# Mutational analysis of a minibinder against a MerR family regulator

The target is a bacterial MerR family transcriptional regulator.

Target sequence: MFTIGQVSEMFHIPISTLRYYDKEGLFPGLERTSGIRRFGEAELEALRVIECLKQSGLEIKDIKRFMQWCCEGSKTYPQRRALFQQQRQVVENQIRQLEKTLAMIDFKCWYYEQAIQDGNEGRIRAMMPDHLPPEIQKLYDDARNPGREPDSQPTKAVEPEDCR

Starting minibinder sequence: SKVEAAFEKALRLMRSYLRQGDMALFAFVYLDFLEEAKDLKDDGEDSEEMVEKYKKKASKAFNELYSAYMAAQRASQ

Here is the predicted structure of the unmutated complex.
Amino acid sequence: MFTIGQVSEMFHIPISTLRYYDKEGLFPGLERTSGIRRFGEAELEALRVIECLKQSGLEIKDIKRFMQWCCEGSKTYPQRRALFQQQRQVVENQIRQLEKTLAMIDFKCWYYEQAIQDGNEGRIRAMMPDHLPPEIQKLYDDARNPGREPDSQPTKAVEPEDCR
Amino acid sequence: SKVEAAFEKALRLMRSYLRQGDMALFAFVYLDFLEEAKDLKDDGEDSEEMVEKYKKKASKAFNELYSAYMAAQRASQ
Repeated sequence: MFTIGQVSEMFHIPISTLRYYDKEGLFPGLERTSGIRRFGEAELEALRVIECLKQSGLEIKDIKRFMQWCCEGSKTYPQRRALFQQQRQVVENQIRQLEKTLAMIDFKCWYYEQAIQDGNEGRIRAMMPDHLPPEIQKLYDDARNPGREPDSQPTKAVEPEDCR
Repeated sequence: SKVEAAFEKALRLMRSYLRQGDMALFAFVYLDFLEEAKDLKDDGEDSEEMVEKYKKKASKAFNELYSAYMAAQRASQ
């Protein structure tokens, strides 16, 4: 059994965050001894699952709902689908931002290759913003593009088995 | 048994996803196994004793894999 301070040290999670998780009902079997929270193996496993699922971008409330729905069988499939339909939009927006960042980095790689060759930036700056080489112009424009709107149609919530 | 086969598949996927750093998929595989194990018991495909055995094995594997992964991540910092 561990105190909240020990769990905070083990997981590198602030005590205030662990208190919040407890308030949200993420530790339903959490015991108290003389007012002190006592974390057992079940609470540590729950915390590991929660911390893993946070990397999917799900909020804590949604992680709790999903874990509860998984205990309730097939009648909750519609709610699980709706959760992941919403999350798809969130992840698609994140992908769009990363694509913009990559386009900017690729443009900068080209930019400084030219600056190395020229010994200055004058020729490159004269090409900007609209007279860059076609493939470079696409990178420059994509880095400034707000991206397309998220697809509102659901995608598969589970990745294909073949991920190796 | 069916639960044993499901466990072996889940274990393989948990290791693979965690090796890739895919912690969300690692956790989803574990949760999917727990639900499949429950279904196999409720449908009479495997005994409660067999299902509990492999649920304990899966929990142990999940917790050990997580701990090893996090220790390796901290050591590389």

All structures and effects described here come from a structure prediction model, and binding has not been measured.

## 1. M23→E/N63→E

In the starting design, which serves as the first template, binder M23 on helix 2 packs against target C52 and Q55, while N63 on helix 3 hydrogen-bonds to target E45 and R48. With glutamate at both positions, the candidate is a much poorer predicted binder. The model cannot place it reliably. Lost methionine packing or repulsion from target E45 could be responsible, but the two effects are not separated.

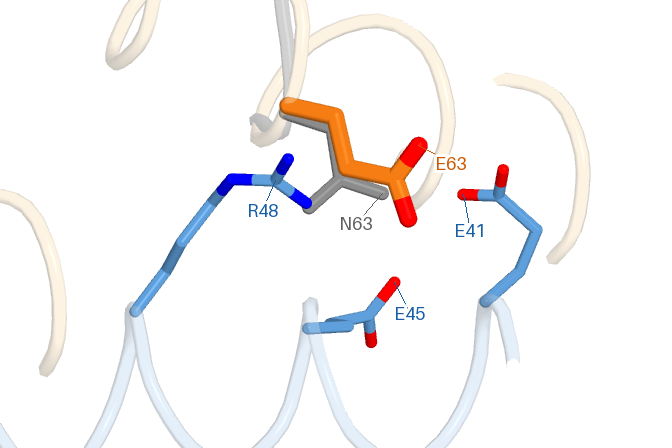
N63→E is overlaid on the template's pose, with the old side chain gray, the new one orange, and target E41, E45 and R48 blue. Each close-up shows one of several predicted models, with close polar atoms joined by dashes; the description keeps to bonds found in a majority of the models.

## 2. F62→S/Y66→Q

Two aromatic residues of binder helix 3 change together: F62, which contacts target E45, R48 and V49, and Y66, which contacts target F11, R48 and C52. The result is a far poorer predicted binder with no dependable binding mode. Smaller polar side chains probably cannot cover the surface that the two rings occupy.

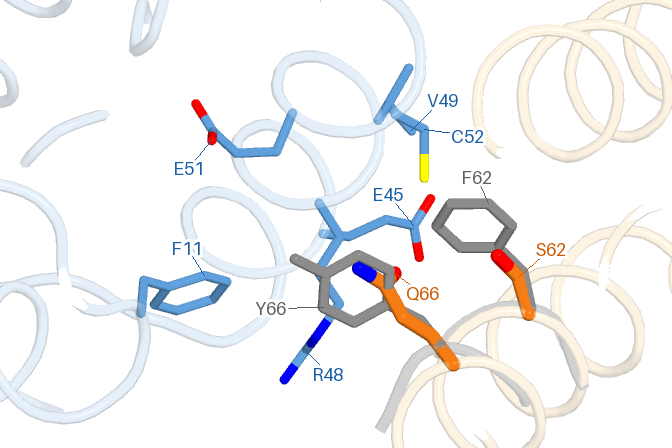
F62→S/Y66→Q is laid onto the template's pose beside target F11, R48, V49 and C52.

## 3. N63→S

Serine shortens binder N63, the hydrogen-bond partner of target E45 and R48. This candidate is a comparable predicted binder, and the template is kept. S63 still bonds to R48 and packs against it, but loses E45. Elsewhere, binder E35 and R74 lose contacts with target C70 and the M10 backbone, respectively. The bond from position 63 to E45 appears dispensable.

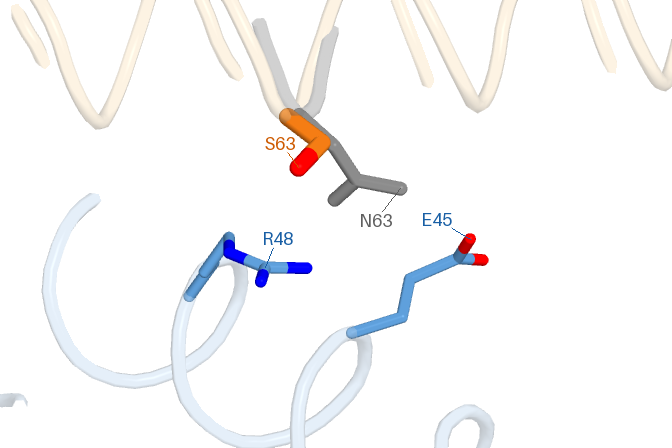
N63→S is shown with target E45 and R48.

## 4. Y66→F

This mutation removes only the hydroxyl of binder Y66, which lies against target F11, R48 and C52. The candidate is a poorer predicted binder, and its placement is uncertain. The hydroxyl seems to matter, although the template's contacts show no hydrogen bond that would explain why.

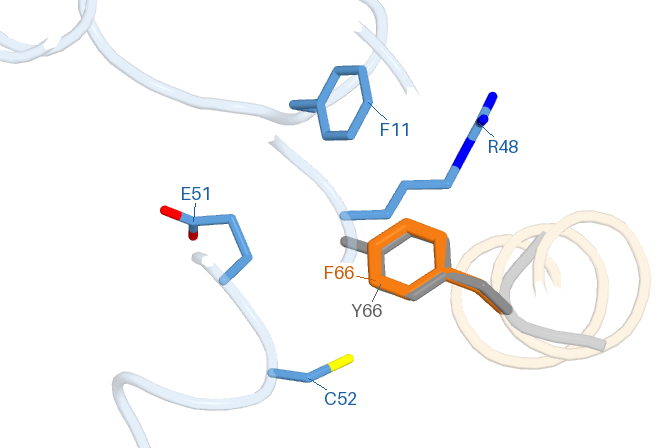
Y66→F appears among target F11, R48, E51 and C52.

## 5. A27→L

Binder A27, on helix 2, rests its methyl group against target C52 and L53. Leucine here gives a much poorer predicted binder, for which no reliable complex emerges. The helices probably approach too closely to admit a larger side chain, even a hydrophobic one.

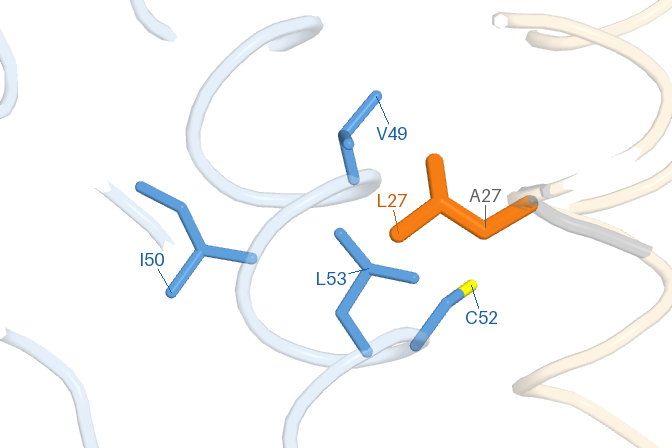
A27→L is superimposed on the template's pose near target V49, I50, C52 and L53.

## 6. E35→D

Binder E35 forms a salt bridge with target R80 and touches target C70. Shortened to aspartate, it yields neither a better nor a poorer predicted binder, and the mutation is not retained. D35 keeps the salt bridge but loses C70, suggesting that this packing contact contributes little.

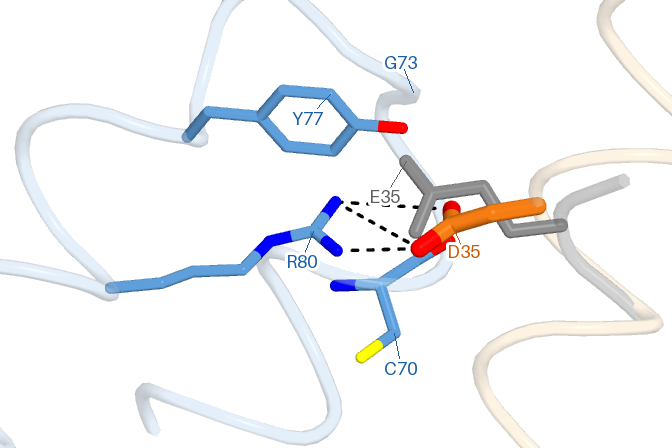
E35→D is shown with target C70, G73, Y77 and R80.

## 7. Y66→D

Aspartate replaces the binder ring that contacts target F11, R48 and C52. The candidate is a far poorer predicted binder and lacks a well-defined pose. Although a carboxylate could in principle pair with R48, it probably cannot substitute for the broad packing surface of tyrosine.

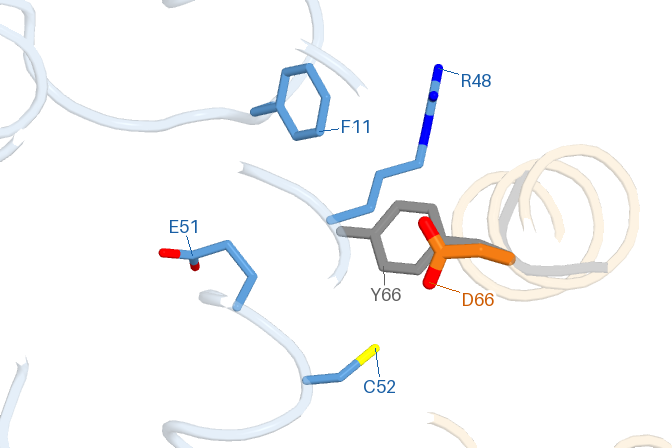
Y66→D is overlaid on the template's pose with target F11, R48, E51 and C52.

## 8. Y66→Q

Glutamine again replaces binder Y66 against target F11, R48 and C52, now with binder F62 intact. A much poorer predicted binder results, with no trustworthy placement. This mutation alone is thus enough for a large loss like that of candidate 2, likely because a flexible amide mimics an aromatic ring poorly.

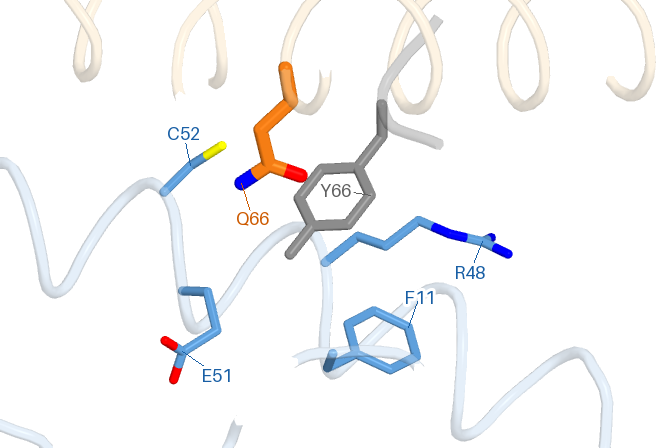
Y66→Q is drawn beside target F11, R48, E51 and C52.

## 9. N63→W

Tryptophan takes the place of binder N63, which bonds to target E45 and R48. This is a far poorer predicted binder, and the model settles on no clear complex. Since serine is tolerated, the likely problem is the bulk of an indole beside these charged residues.

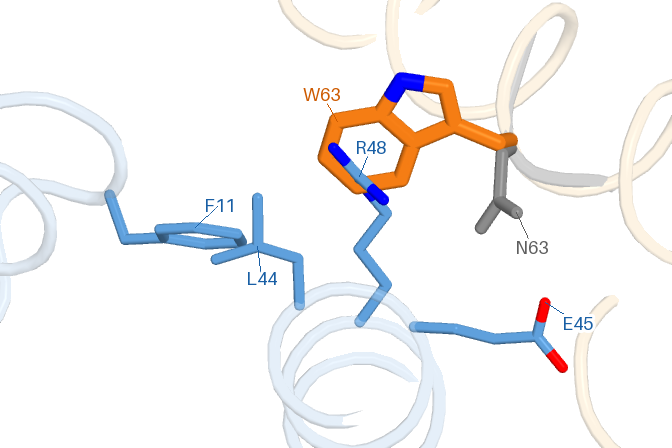
N63→W is laid onto the template's pose near target F11, L44, E45 and R48.

## 10. A27→D/E35→I

On binder helix 2, A27 contacts target C52 and L53, and E35 contacts target C70 and R80. Mutating both produces a much poorer predicted binder that cannot be positioned with confidence. Aspartate may bury a charge against a nonpolar surface, and isoleucine cannot form the R80 salt bridge. Either could contribute.

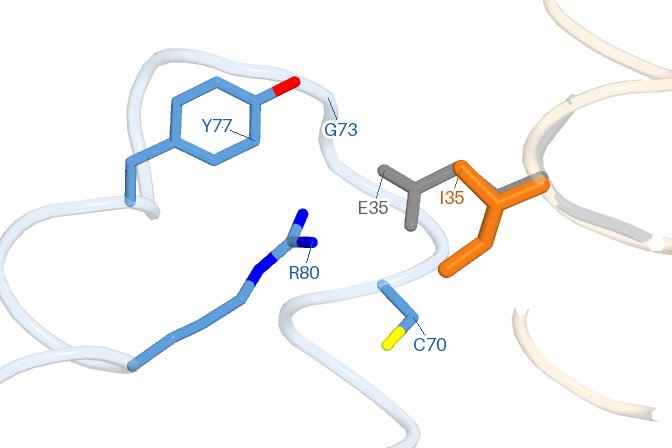
E35→I is superimposed on the template's pose with target C70, G73, Y77 and R80.

## 11. F62→I/Y66→G

Binder F62 and Y66 together cover target F11, E45, R48, V49 and C52. With isoleucine and glycine in their places, the candidate is a far poorer predicted binder. Its pose is unresolved. Glycine removes side-chain packing and may destabilize helix 3, so the tolerance for isoleucine at position 62 remains unknown.

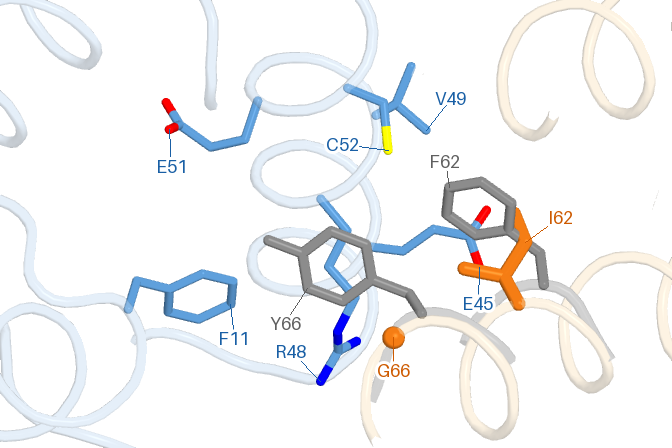
F62→I/Y66→G is overlaid on the template's pose beside target F11, R48, V49 and C52.

## 12. Q20→L

Binder Q20 lies on helix 1 and has no persistent target contact. The leucine candidate is about as good a predicted binder as the template, which stays in place. L20 also finds no steady partner, which probably explains the neutral result. Binder A24 gains a contact with target Q55, while binder E35 loses target C70.

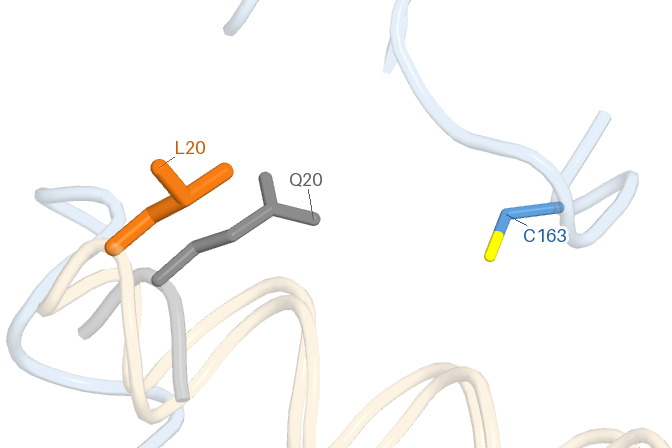
Q20→L is shown with target C163.

## 13. S67→D

Binder S67, on helix 3, only grazes target R48. Aspartate makes this candidate a much better predicted binder, and it becomes the template. D67 forms a salt bridge with R48, adding charge complementarity to an arginine already contacted by binder F62, N63 and Y66. This apparently outweighs the loss of the hydrogen bond from binder R74 to the target M10 backbone.

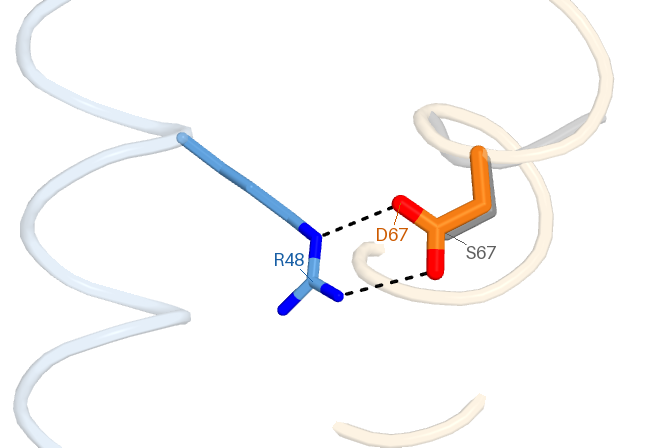
S67→D is shown beside target R48.

## 14. D32→I/D67→P

In the new template, binder D32 has no stable target contact, and D67 pairs with target R48. The double mutant is a much poorer predicted binder with no reliable pose. Proline removes the charge needed for the salt bridge and may distort helix 3, making it the likelier cause, though D32→I is not tested alone.

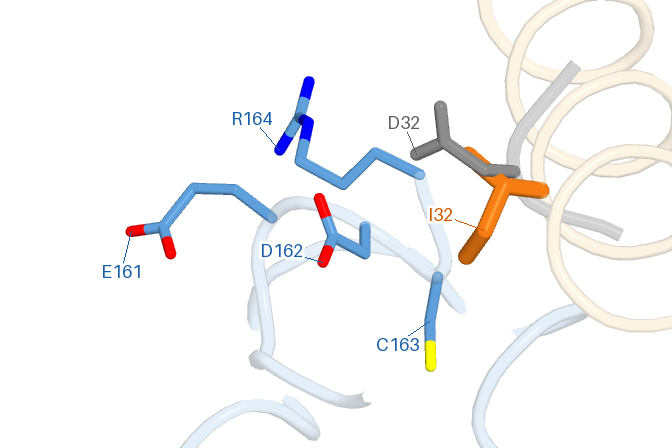
D32→I is laid onto the template's pose near target E161, D162, C163 and R164.

## 15. N63→D/R74→Y

Binder N63 bonds to and packs against target E45 and R48, while binder R74 leans on target H12. Together the mutations give a far poorer predicted binder. D63 forms a salt bridge with R48 but sits close to target E41 and E45, and binder F62 loses its E45 contact. Y74 still touches H12. Repulsion between acids is a plausible cause, although loss of the arginine may also count.

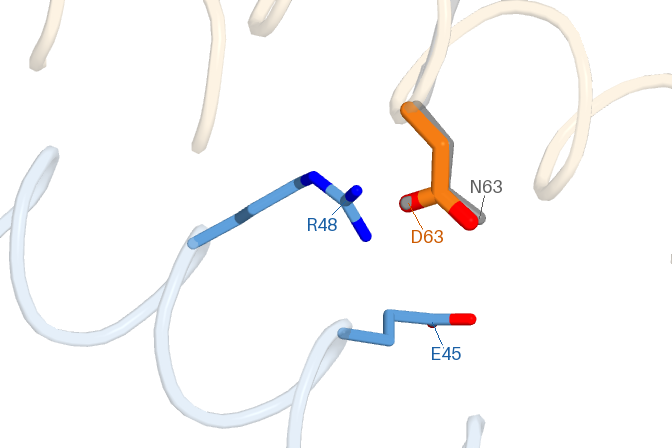
N63→D appears with target E45 and R48.

## 16. L31→F/R74→M

In the template, binder L31 touches target V49, and binder R74 touches target H12. This candidate is a much poorer predicted binder. Yet F31 reaches target V49, F66, M67 and C70, and M74 retains H12, so the contacts do not explain the decline. The ring may crowd the interface, or the arginine, also replaced in candidate 15, may matter beyond its packing.

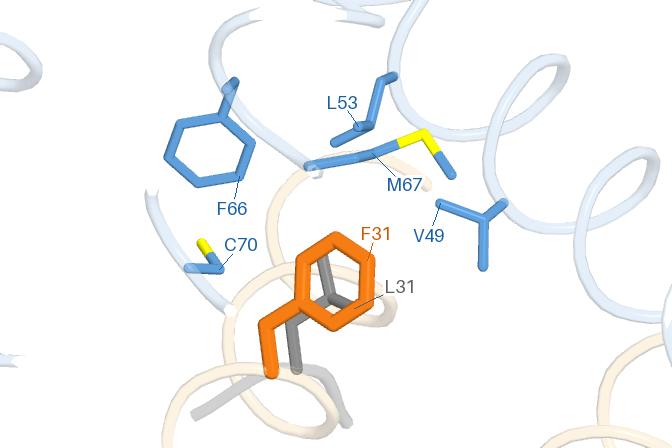
L31→F is drawn among target V49, L53, F66, M67 and C70.

## 17. L25→Q/D43→S

Neither L25 nor D43, both on binder helix 2, contacts the target consistently. The candidate is a better predicted binder, and both mutations are carried forward. Q25 and S43 likewise make no lasting contact, so the interface offers no direct explanation. An effect on the binder's own fold or surface is possible, and neither mutation can be credited individually.

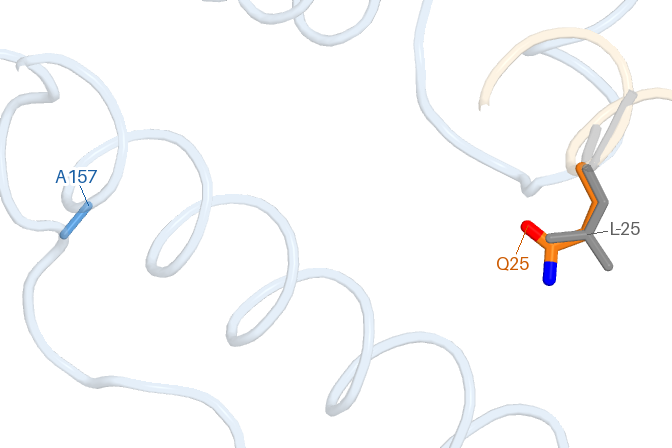
L25→Q is shown with target A157.

## Final design and target preferences

The best design is candidate 17, which carries L25→Q/D43→S/S67→D and is a much better predicted binder than the starting design.

Final sequence: SKVEAAFEKALRLMRSYLRQGDMAQFAFVYLDFLEEAKDLKDSGEDSEEMVEKYKKKASKAFNELYDAYMAAQRASQ

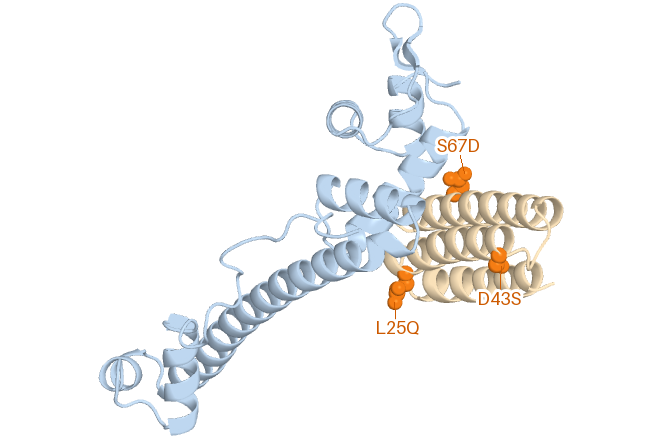
The final complex is shown with the target pale blue, the binder pale orange, and side chains that differ from the start as orange spheres.

The confidently modelled interface rests on two binder helices. On helix 2, M23, A24, F26, A27, F28 and L31 cover a largely nonpolar target surface that includes V49, C52, L53, F66 and F84. The predictions favor a small side chain at binder position 27 and accept either glutamate or aspartate at 35, opposite target R80.

On helix 3, they favor tyrosine at 66, even over phenylalanine, and aspartate at 67 to pair with target R48. Position 63 suits a compact, neutral hydrogen-bonding residue such as asparagine or serine. Binder Y30 and S59, both unvaried, hydrogen-bond to target E45, and binder R74 bonds to target H12 and the F11 backbone. Keeping binder M23, L31, F62 and R74 is consistent with the predictions, although each is changed only in a double mutant.

The predictions disfavor bulk at 27 or 63 and replacement of tyrosine 66. Less certainly, because the evidence comes from paired mutations, they also disfavor acids at 23 or 27, an acid at 63 near target E45, and glycine or proline within helix 3.